User: Which surface of the target does this minibinder cover?

The target, Rhombotarget lipoprotein from Pseudomonadota, possibly a single domain: MSAAVLHALRRLAPALGAALLLAACVPTSRIKPVENLAQVPAGETLLVGRIELDPPLKPGEQKLSERYAEYERLALVILDEEPREMDRLSLGDLKQRINAPFDQHFFVSHPAQPFYIVKSWVVMYAKIEVRSGNSSSPADTTAPLQGLFRVDVHPGDKAVYIGTIRYHRDEFFGTTKVVVRDDYASANAEFQRRFGKSLSLRKSLAVPAPRP

The starting binder: SKKYEKIFLELAGENGILRKAALIIGNILDDNPDPEAAEKAAKLVKELLKKAGLPDDVANRVAAQILLGYEEGKTPEEIIKKVIEAAQHILKQQ

Predicted structure:
């Protein structure tokens, strides 16, 4: 192996490291939609659930989401290993989110361990621009859905149904009531249509957790 | 503009922050009501409320009434009324 080849390799290593660091700095969700059970990594489980609003999105909210964002009729469900108060949606929180379209079940992978839903958010106005340093934050484009829940997940779980979480809102977007509804039969039927009948969802409904 | 001053006095009373919010909304949306104007009004009202000490989510909920009202075809007067009602409702719950 010539010295020129070794020198070339040394010059490429920092650039490769910088590229990997830049990719790691992009705020992508670590909670991935699943189309195929082979996509679920070892040590993870498939989570199945649904988010509902009552009343449904107002016509104005639907128009706002269509005008300003690619997010159509979507809740951002924020997960954490620990219960916590969450006053605003940060870029760090986006890494631990489920993108939950209303009116359908989501199917996502997640580590097979207990977790919390610390808060959810309706995407209402996606084009908020913070002109300081030419950056923007999704936290200023959303309305909160209040509720802290624990979901019990066991190591080795293959697929878990966490329930339909139905948020009731007042006229001014305040969460007035949250109900976890058991739509297991519907969710399991859809799961088996998509992934085969050899496996059934394990029911583990989200339960309200004490505020920390 | 003085044409919204009466609405302010009837709805907001002596609350200077809500009076300022009403003037921002009226001045911006009465002159040239389009999506950009609605965004500008919402941004300025949100900044006003945050500077006044309201939490981010509260300021967002109040300012969102401007964008929602615009998209629903409400008049500037109806939007001002809704913003003041939202702020008063939320503050009573604090």
């Amino acid at each position: 192996m010539s010295a020129a080849v070794l020198h070339a390799l040394r010059r490429l290593a920092p650039a490769l490291g910088a590229a990997l660091l830049l990719a790691a700095c992009v705020p992508t969700s670590r909670i991935k939609p699943v189309e195929n059970l082979a996509q679920v990594p070892a040590g993870e489980t498939l989570l199945v659930g649904r988010i509902e609003l009552d009343p449904p999105l107002k016509p104005g909210e639907q128009k706002l989401s269509e005008r300003y964002a690619e997010y159509e009729r979507l809740a951002l469900v924020i997960l954490d290993e620990e219960p916590r108060e969450m006053d605003r949606l940060s870029l760090g929180d986006l890494k631990q989110r489920i993108n939950a379209p209303f009116d359908q079940h989501f199917f996502v992978s997640h580590p097979a361990q207990p977790f919390y839903i610390v808060k959810s958010w309706v995407v209402m106005y996606a084009k908020i621009e913070v002109r300081s340093g030419n950056s923007s934050s999704p936290a200023d484009t959303t309305a909160p859905l209040q509720g802290l829940f624990r979901v019990d997940v066991h190591p080795g779980d293959k697929a878990v149904y966490i329930g339909t979480i139905r948020y009731h809102r007042d006229e001014f977007f305040g969460t007035t009531k949250v109900v976890v509804r058991d739509d297991y039969a519907s969710a399991n039927a859809e799961f088996q249509r998509r992934f085969g009948k050899s496996l059934s969802l394990r029911k583990s409904l989200a339960v309200p957790a004490p505020r920390p | 503009s003085k044409k919204y001053e009466k609405i302010f006095l009837e709805l907001a009373g002596e609350n200077g922050i809500l009076r300022k919010a009403a003037l921002i909304i009226g001045n911006i949306l009465d002159d040239n009501p389009d999506p950009e104007a609605a965004e500008k009004a919402a941004k300025l009202v949100k900044e006003l409320l945050k500077k006044a000490g309201l939490p981010d989510d509260v300021a967002n909920r109040v300012a969102a009434q401007i964008l929602l009202g615009y998209e629903e075809g409400k008049t500037p007067e109806e939007i001002i009324k809704k913003v003041i009602e939202a702020a008063q409702h939320i503050l009573k719950q604090q």

Advisor: Binder helices 4 and 5 cover a target loop carrying D170, E171, F172 and F173, with M124 and P144 nearby. Helices 3 and 4 also meet the target between G60 and Y68. Structures and outcomes alike are computed, with each effect drawn from comparing predicted interfaces, and nothing is measured.

User: The first round is D57R, in binder helix 4, where the aspartate rests against target P144. Would it be expected to bind less well than the starting design?

Advisor: Yes, weaker binding is predicted. The variant has no reliable placement on the target. Reversed charge or extra length could be responsible.

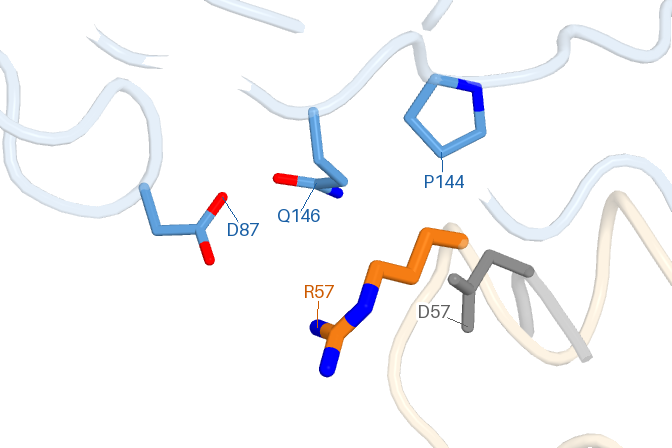
D57R near target D87, P144 and Q146, with the old side chain gray, the new one orange and target residues blue. The close-ups each come from a single predicted structure, whose polar contacts are dashed; some don't hold up in repeat predictions, and the text doesn't count them.

User: In binder helix 3, K46 grazes target D140. Judge K46A: does predicted binding drop?

Advisor: Yes, it drops, and the pose becomes uncertain. So faint a contact explains little, though the lysine may offer some attraction to the acidic D140.

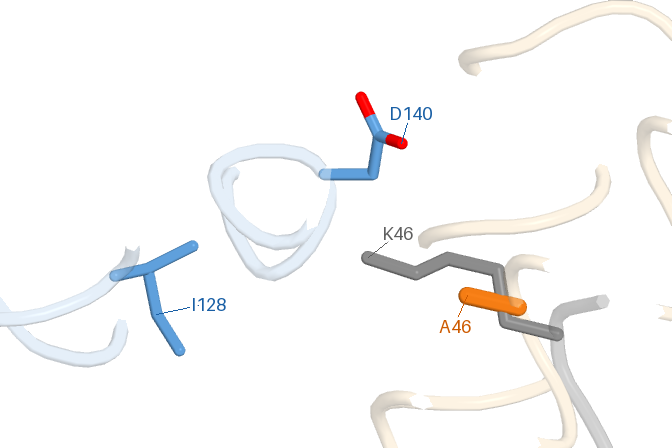
K46A with target I128 and D140.

User: H89, in binder helix 5, hydrogen-bonds to target D170 and packs against F172. True or false: H89I is predicted to bind less tightly than the running best.

Advisor: True, it is predicted to bind less tightly, with no dependable pose. Isoleucine's side chain cannot hydrogen-bond, so histidine probably suits this spot by serving both an acid and an aromatic ring.

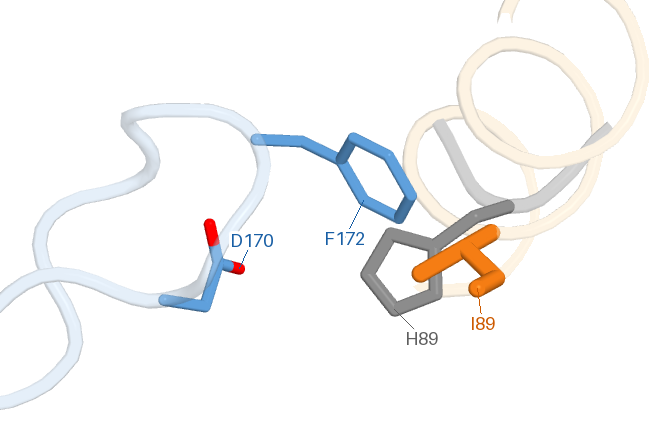
H89I with target D170 and F172.

User: Binder A86, on the same helix, also touches target F172. Would A86W be expected to bind less well?

Advisor: Yes, weaker binding is expected, and no convincing complex emerges. Tryptophan likely fills space that F172 needs to lie close to the helix.

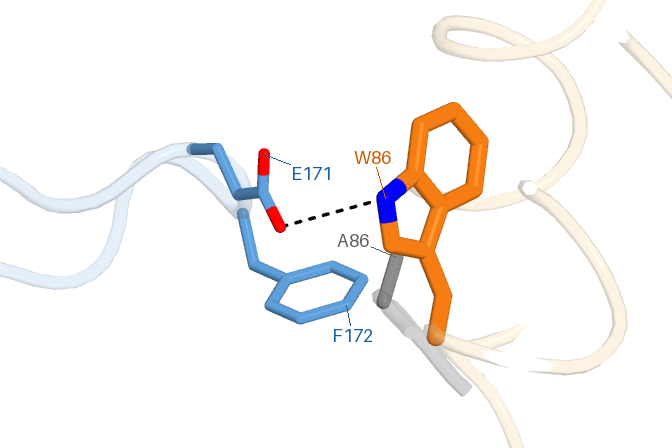
A86W with target E171 and F172.

User: A turn earlier, binder K82 forms a salt bridge with target E171. Judge K82F: does modelled binding drop?

Advisor: Yes, it drops, leaving the binder's position unresolved. Phenylalanine cannot pair with E171, and having target F172 nearby apparently doesn't compensate.

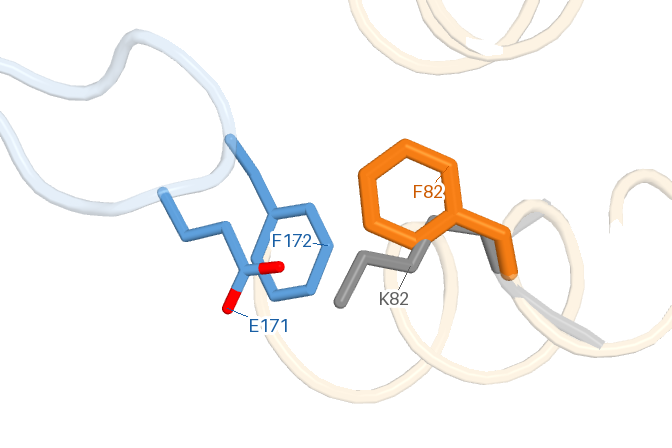
K82F with target E171 and F172.

User: D56, in binder helix 4, just brushes target R88. True or false: D56Q is predicted to bind less tightly.

Advisor: False; it is predicted to bind more tightly, and becomes the running best. Q56 hydrogen-bonds to target D140. Binder N60 also gains a hydrogen bond to the backbone of target T142, and binder I90 now meets F172. Removing a negative charge near D140 may be what helps.

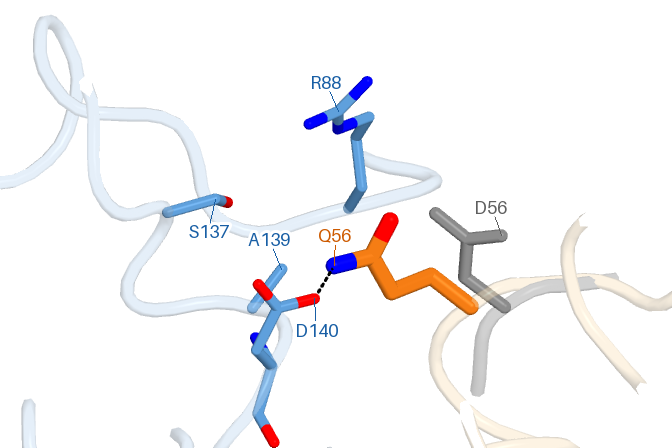
D56Q with target R88, S137, A139 and D140.

User: Binder G53 sits in a loop with no lasting target contact. Would G53K be expected to bind less well than the running best?

Advisor: Yes, weaker binding is predicted. Lysine finds no steady partner either, so contacts don't explain it. The loop may need glycine's backbone freedom.

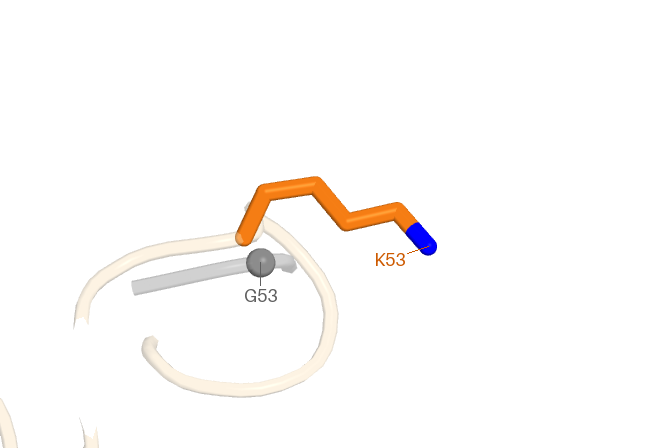
G53K, with no target residue close enough to draw.

User: R61, in binder helix 4, hydrogen-bonds to the backbone of target F172 and lies against F173. Judge R61H: does predicted binding drop?

Advisor: Yes, it drops sharply, and no trustworthy pose remains. Histidine is shorter and mostly neutral, so it probably cannot both reach that backbone and line the ring as arginine does.

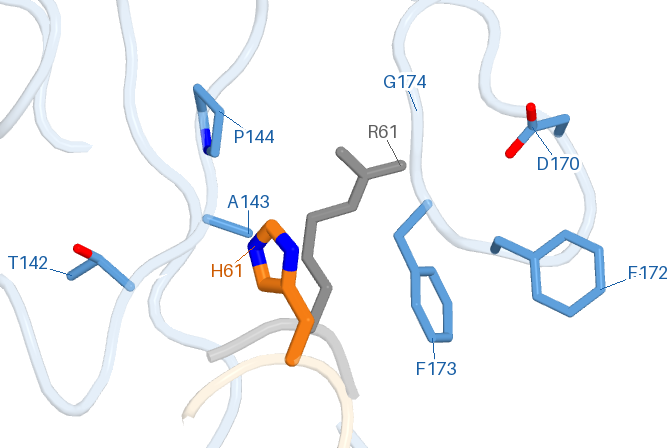
R61H with target P144, D170, F172 and F173.

User: Binder Q56 hydrogen-bonds to target D140. True or false: Q56L is predicted to bind less tightly.

Advisor: False; predicted binding is roughly equal, and glutamine stays. Leucine packs against target R88. Binder A64 gains contact with F173, while binder N60 loses its bond to the T142 backbone. Since leucine does about as well without the D140 bond, the earlier gain more likely comes from shedding aspartate's charge.

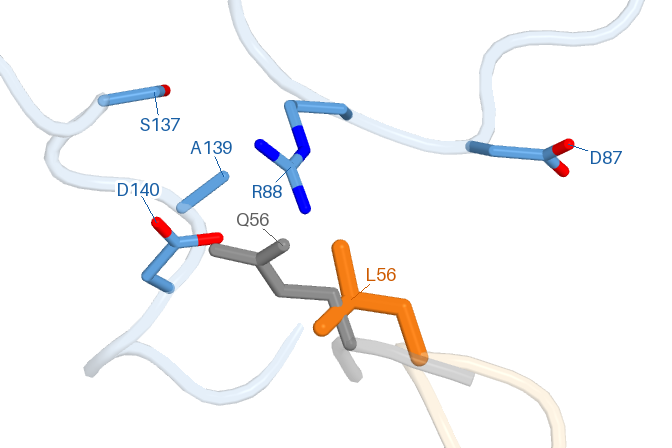
Q56L with target D87, R88 and D140.

User: I90, in binder helix 5, leans on target F172. Would I90V be expected to bind less well?

Advisor: Yes, weaker binding is expected, without a credible pose. Valine is only one carbon smaller, which suggests that packing around F172, or within the binder, has little slack.

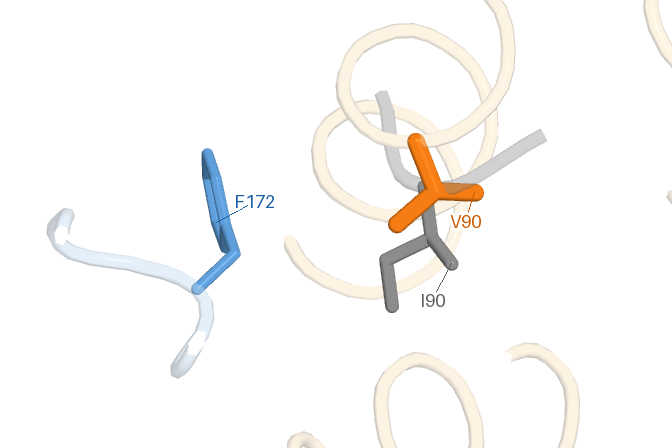
I90V with target F172.

User: N60, in binder helix 4, hydrogen-bonds to the target backbone at A139 and T142. Judge N60Q: does computed binding drop?

Advisor: Yes, it drops steeply, and the binder no longer docks convincingly. Glutamine carries the same amide one carbon farther out, probably too far to fit those backbone partners.

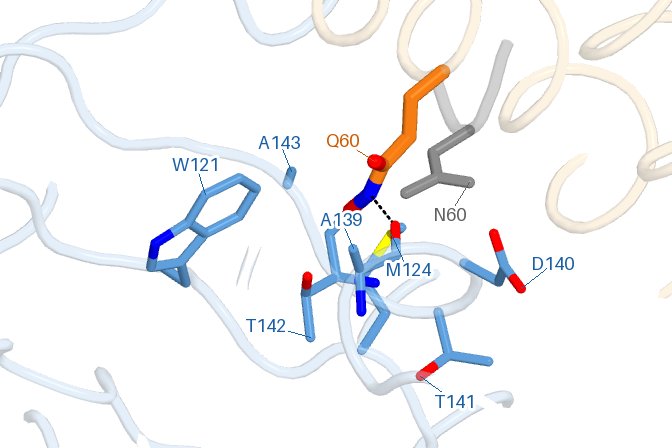
N60Q with target A139, D140, T141 and T142.

User: Back to binder R61, with its bond to the target's F172 backbone and its packing on F173. True or false: R61W is predicted to bind less tightly.

Advisor: True, it is predicted to bind far less tightly, with no settled pose. Neither a small ring nor a large one substitutes here, which points to arginine's flexible reach and charged, hydrogen-bonding tip.

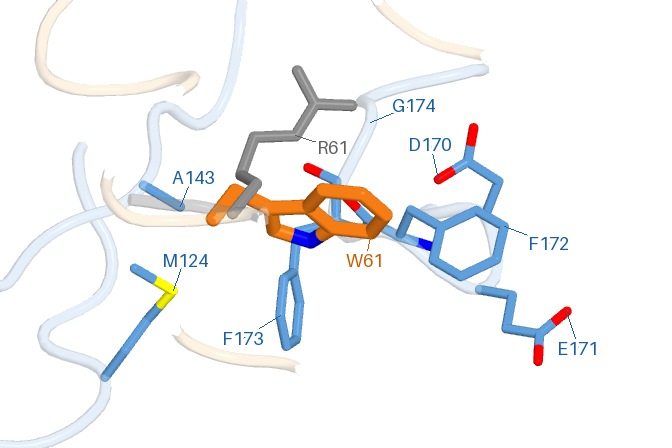
R61W laid onto the earlier design's pose, with target M124, D170, F172 and F173.

User: K50, in binder helix 3, skims target D140. Would K50R be expected to bind less well?

Advisor: No, comparable binding is expected, and lysine stays. Arginine holds no steady target contact. The replacement keeps the charge at what seems a peripheral position.

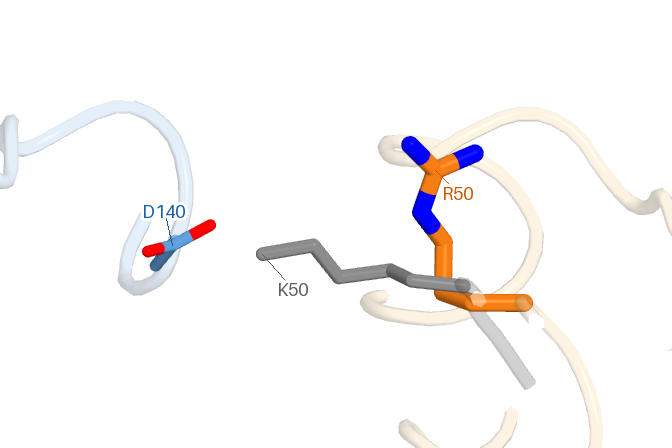
K50R with target D140.

User: Binder L54, in the loop before helix 4, has no consistent target contact. Judge L54N: does predicted binding drop?

Advisor: No, it climbs substantially, and L54N joins D56Q in the running best. N54 only brushes target E85, M86 and K119, but the binder shifts. Its K2 and E5 gain hydrogen bonds to the backbone of target G133, and its K20 meets D140. Binder E39, K46 and L67 lose contacts with target Y68, D140 and Y125, respectively. The benefit seems to come from the new pose, perhaps through a reshaped loop.

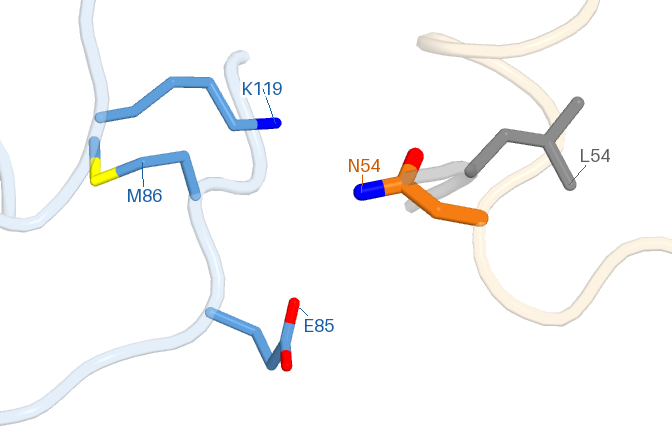
L54N with target E85, M86 and K119, the old binder laid onto the new pose.

User: Binder N54 has only those light contacts with target E85, M86 and K119. True or false: N54Q is predicted to bind less tightly.

Advisor: True, it is predicted to bind much less tightly. Q54 has no stable partner, and the pose shifts again. Binder E39 and K46 regain their bonds to target Y68 and D140, while the G133 bonds and binder K20's packing on D140 vanish. An amide alone appears insufficient.

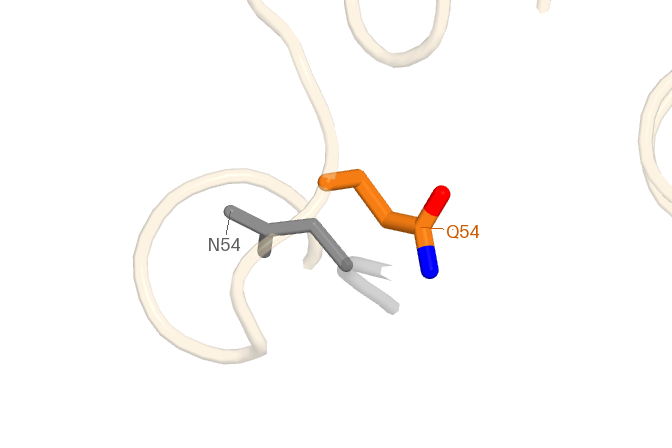
N54Q, the old binder laid onto the new pose, with no target residue close enough to draw.

User: N54S is a smaller replacement for that binder asparagine at the target's edge. Would it be expected to bind less well?

Advisor: Yes, far weaker binding is predicted. Serine makes no lasting contact, and much the same older contacts return at the expense of the newer ones. Leucine, glutamine and serine all trail asparagine, suggesting that its particular length and hydrogen-bonding geometry support the better pose.

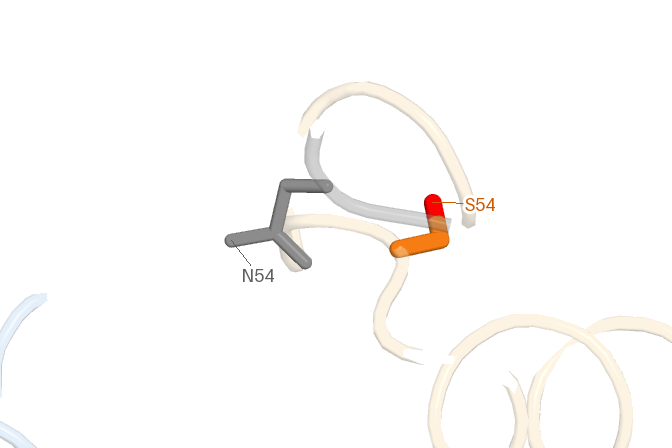
N54S, the old binder laid onto the new pose, with no target residue close enough to draw.

User: I17, in binder helix 2, makes no sustained target contact. Judge I17V: does modelled binding drop?

Advisor: Yes, it drops heavily. Valine has no steady contact either, yet the binder moves. Its L48, R61 and V62 gain packing on target F172, while its K20, N27 and N60 lose contacts with target D140, V130 and T142, respectively. The effect is probably indirect, through the binder's internal packing.

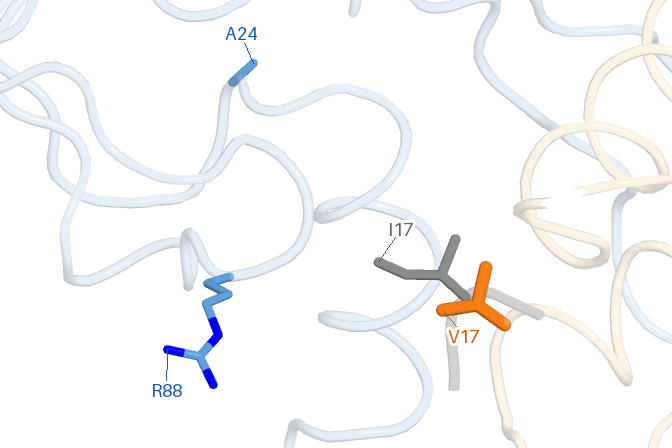
I17V with target A24 and R88.

User: On that helix, binder K20 packs and forms a salt bridge with target D140, and hydrogen-bonds to the backbone of target L21. True or false: K20M is predicted to bind less tightly.

Advisor: False; predicted binding is about equal, so lysine stays. Methionine rests on target V130. Binder L67 picks up target I128, and binder R61 loses touch with G174. Nonpolar packing may offset the lost polar contacts.

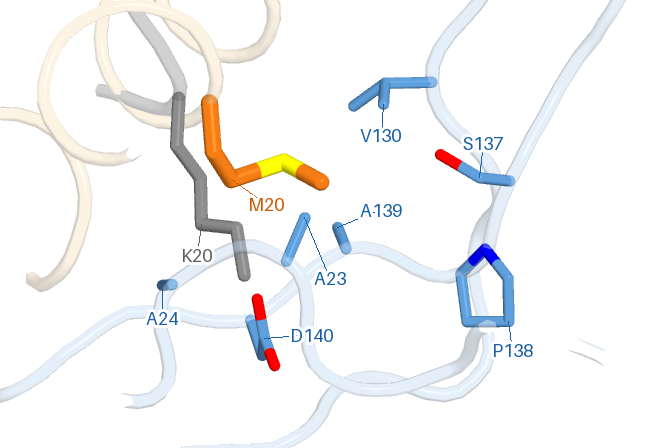
K20M with target A24, V130 and D140.

User: Which design comes out best overall?

Advisor: The L54N/D56Q variant, with a confidently modelled interface and far better predicted binding than the start: SKKYEKIFLELAGENGILRKAALIIGNILDDNPDPEAAEKAAKLVKELLKKAGNPQDVANRVAAQILLGYEEGKTPEEIIKKVIEAAQHILKQQ

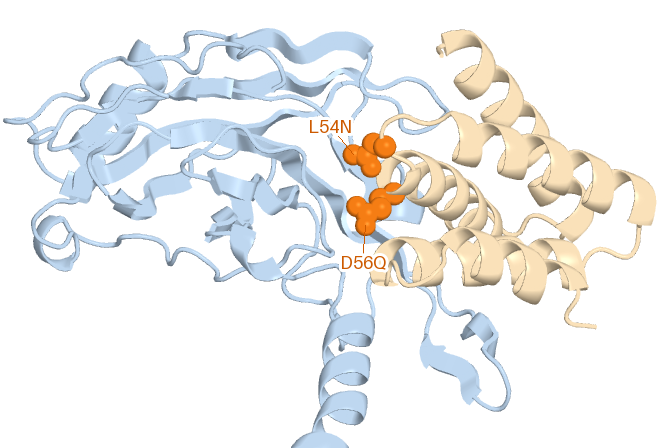
The final complex, target pale blue and binder pale orange, with the side chains that differ from the start as orange spheres.

User: What does this target want from a binder?

Advisor: The predictions favor a close fit around the target loop from D170 to F173. That means arginine at binder position 61, which in the final pose bonds to the loop's backbone and pairs with D170. It also means lysine at 82 for E171, histidine at 89 for D170 and F172, a small residue at 86, and isoleucine over valine at 90.

Along the neighboring target strands, they favor binder N60 for hydrogen bonds to T141 and T142, and binder D57, which ends up paired with K119. Position 56 does better uncharged, as glutamine or leucine. Binder A64, L67 and L68 add nonpolar packing, though no replacement tests them.

Binder N54, G53, I17 and K46 are worth keeping despite little direct contact, while positions 20 and 50 each tolerate the one replacement tried. The predictions argue against rings at binder 61, 82 or 86, arginine at 57, and one-carbon changes in length at 17, 54, 60 or 90.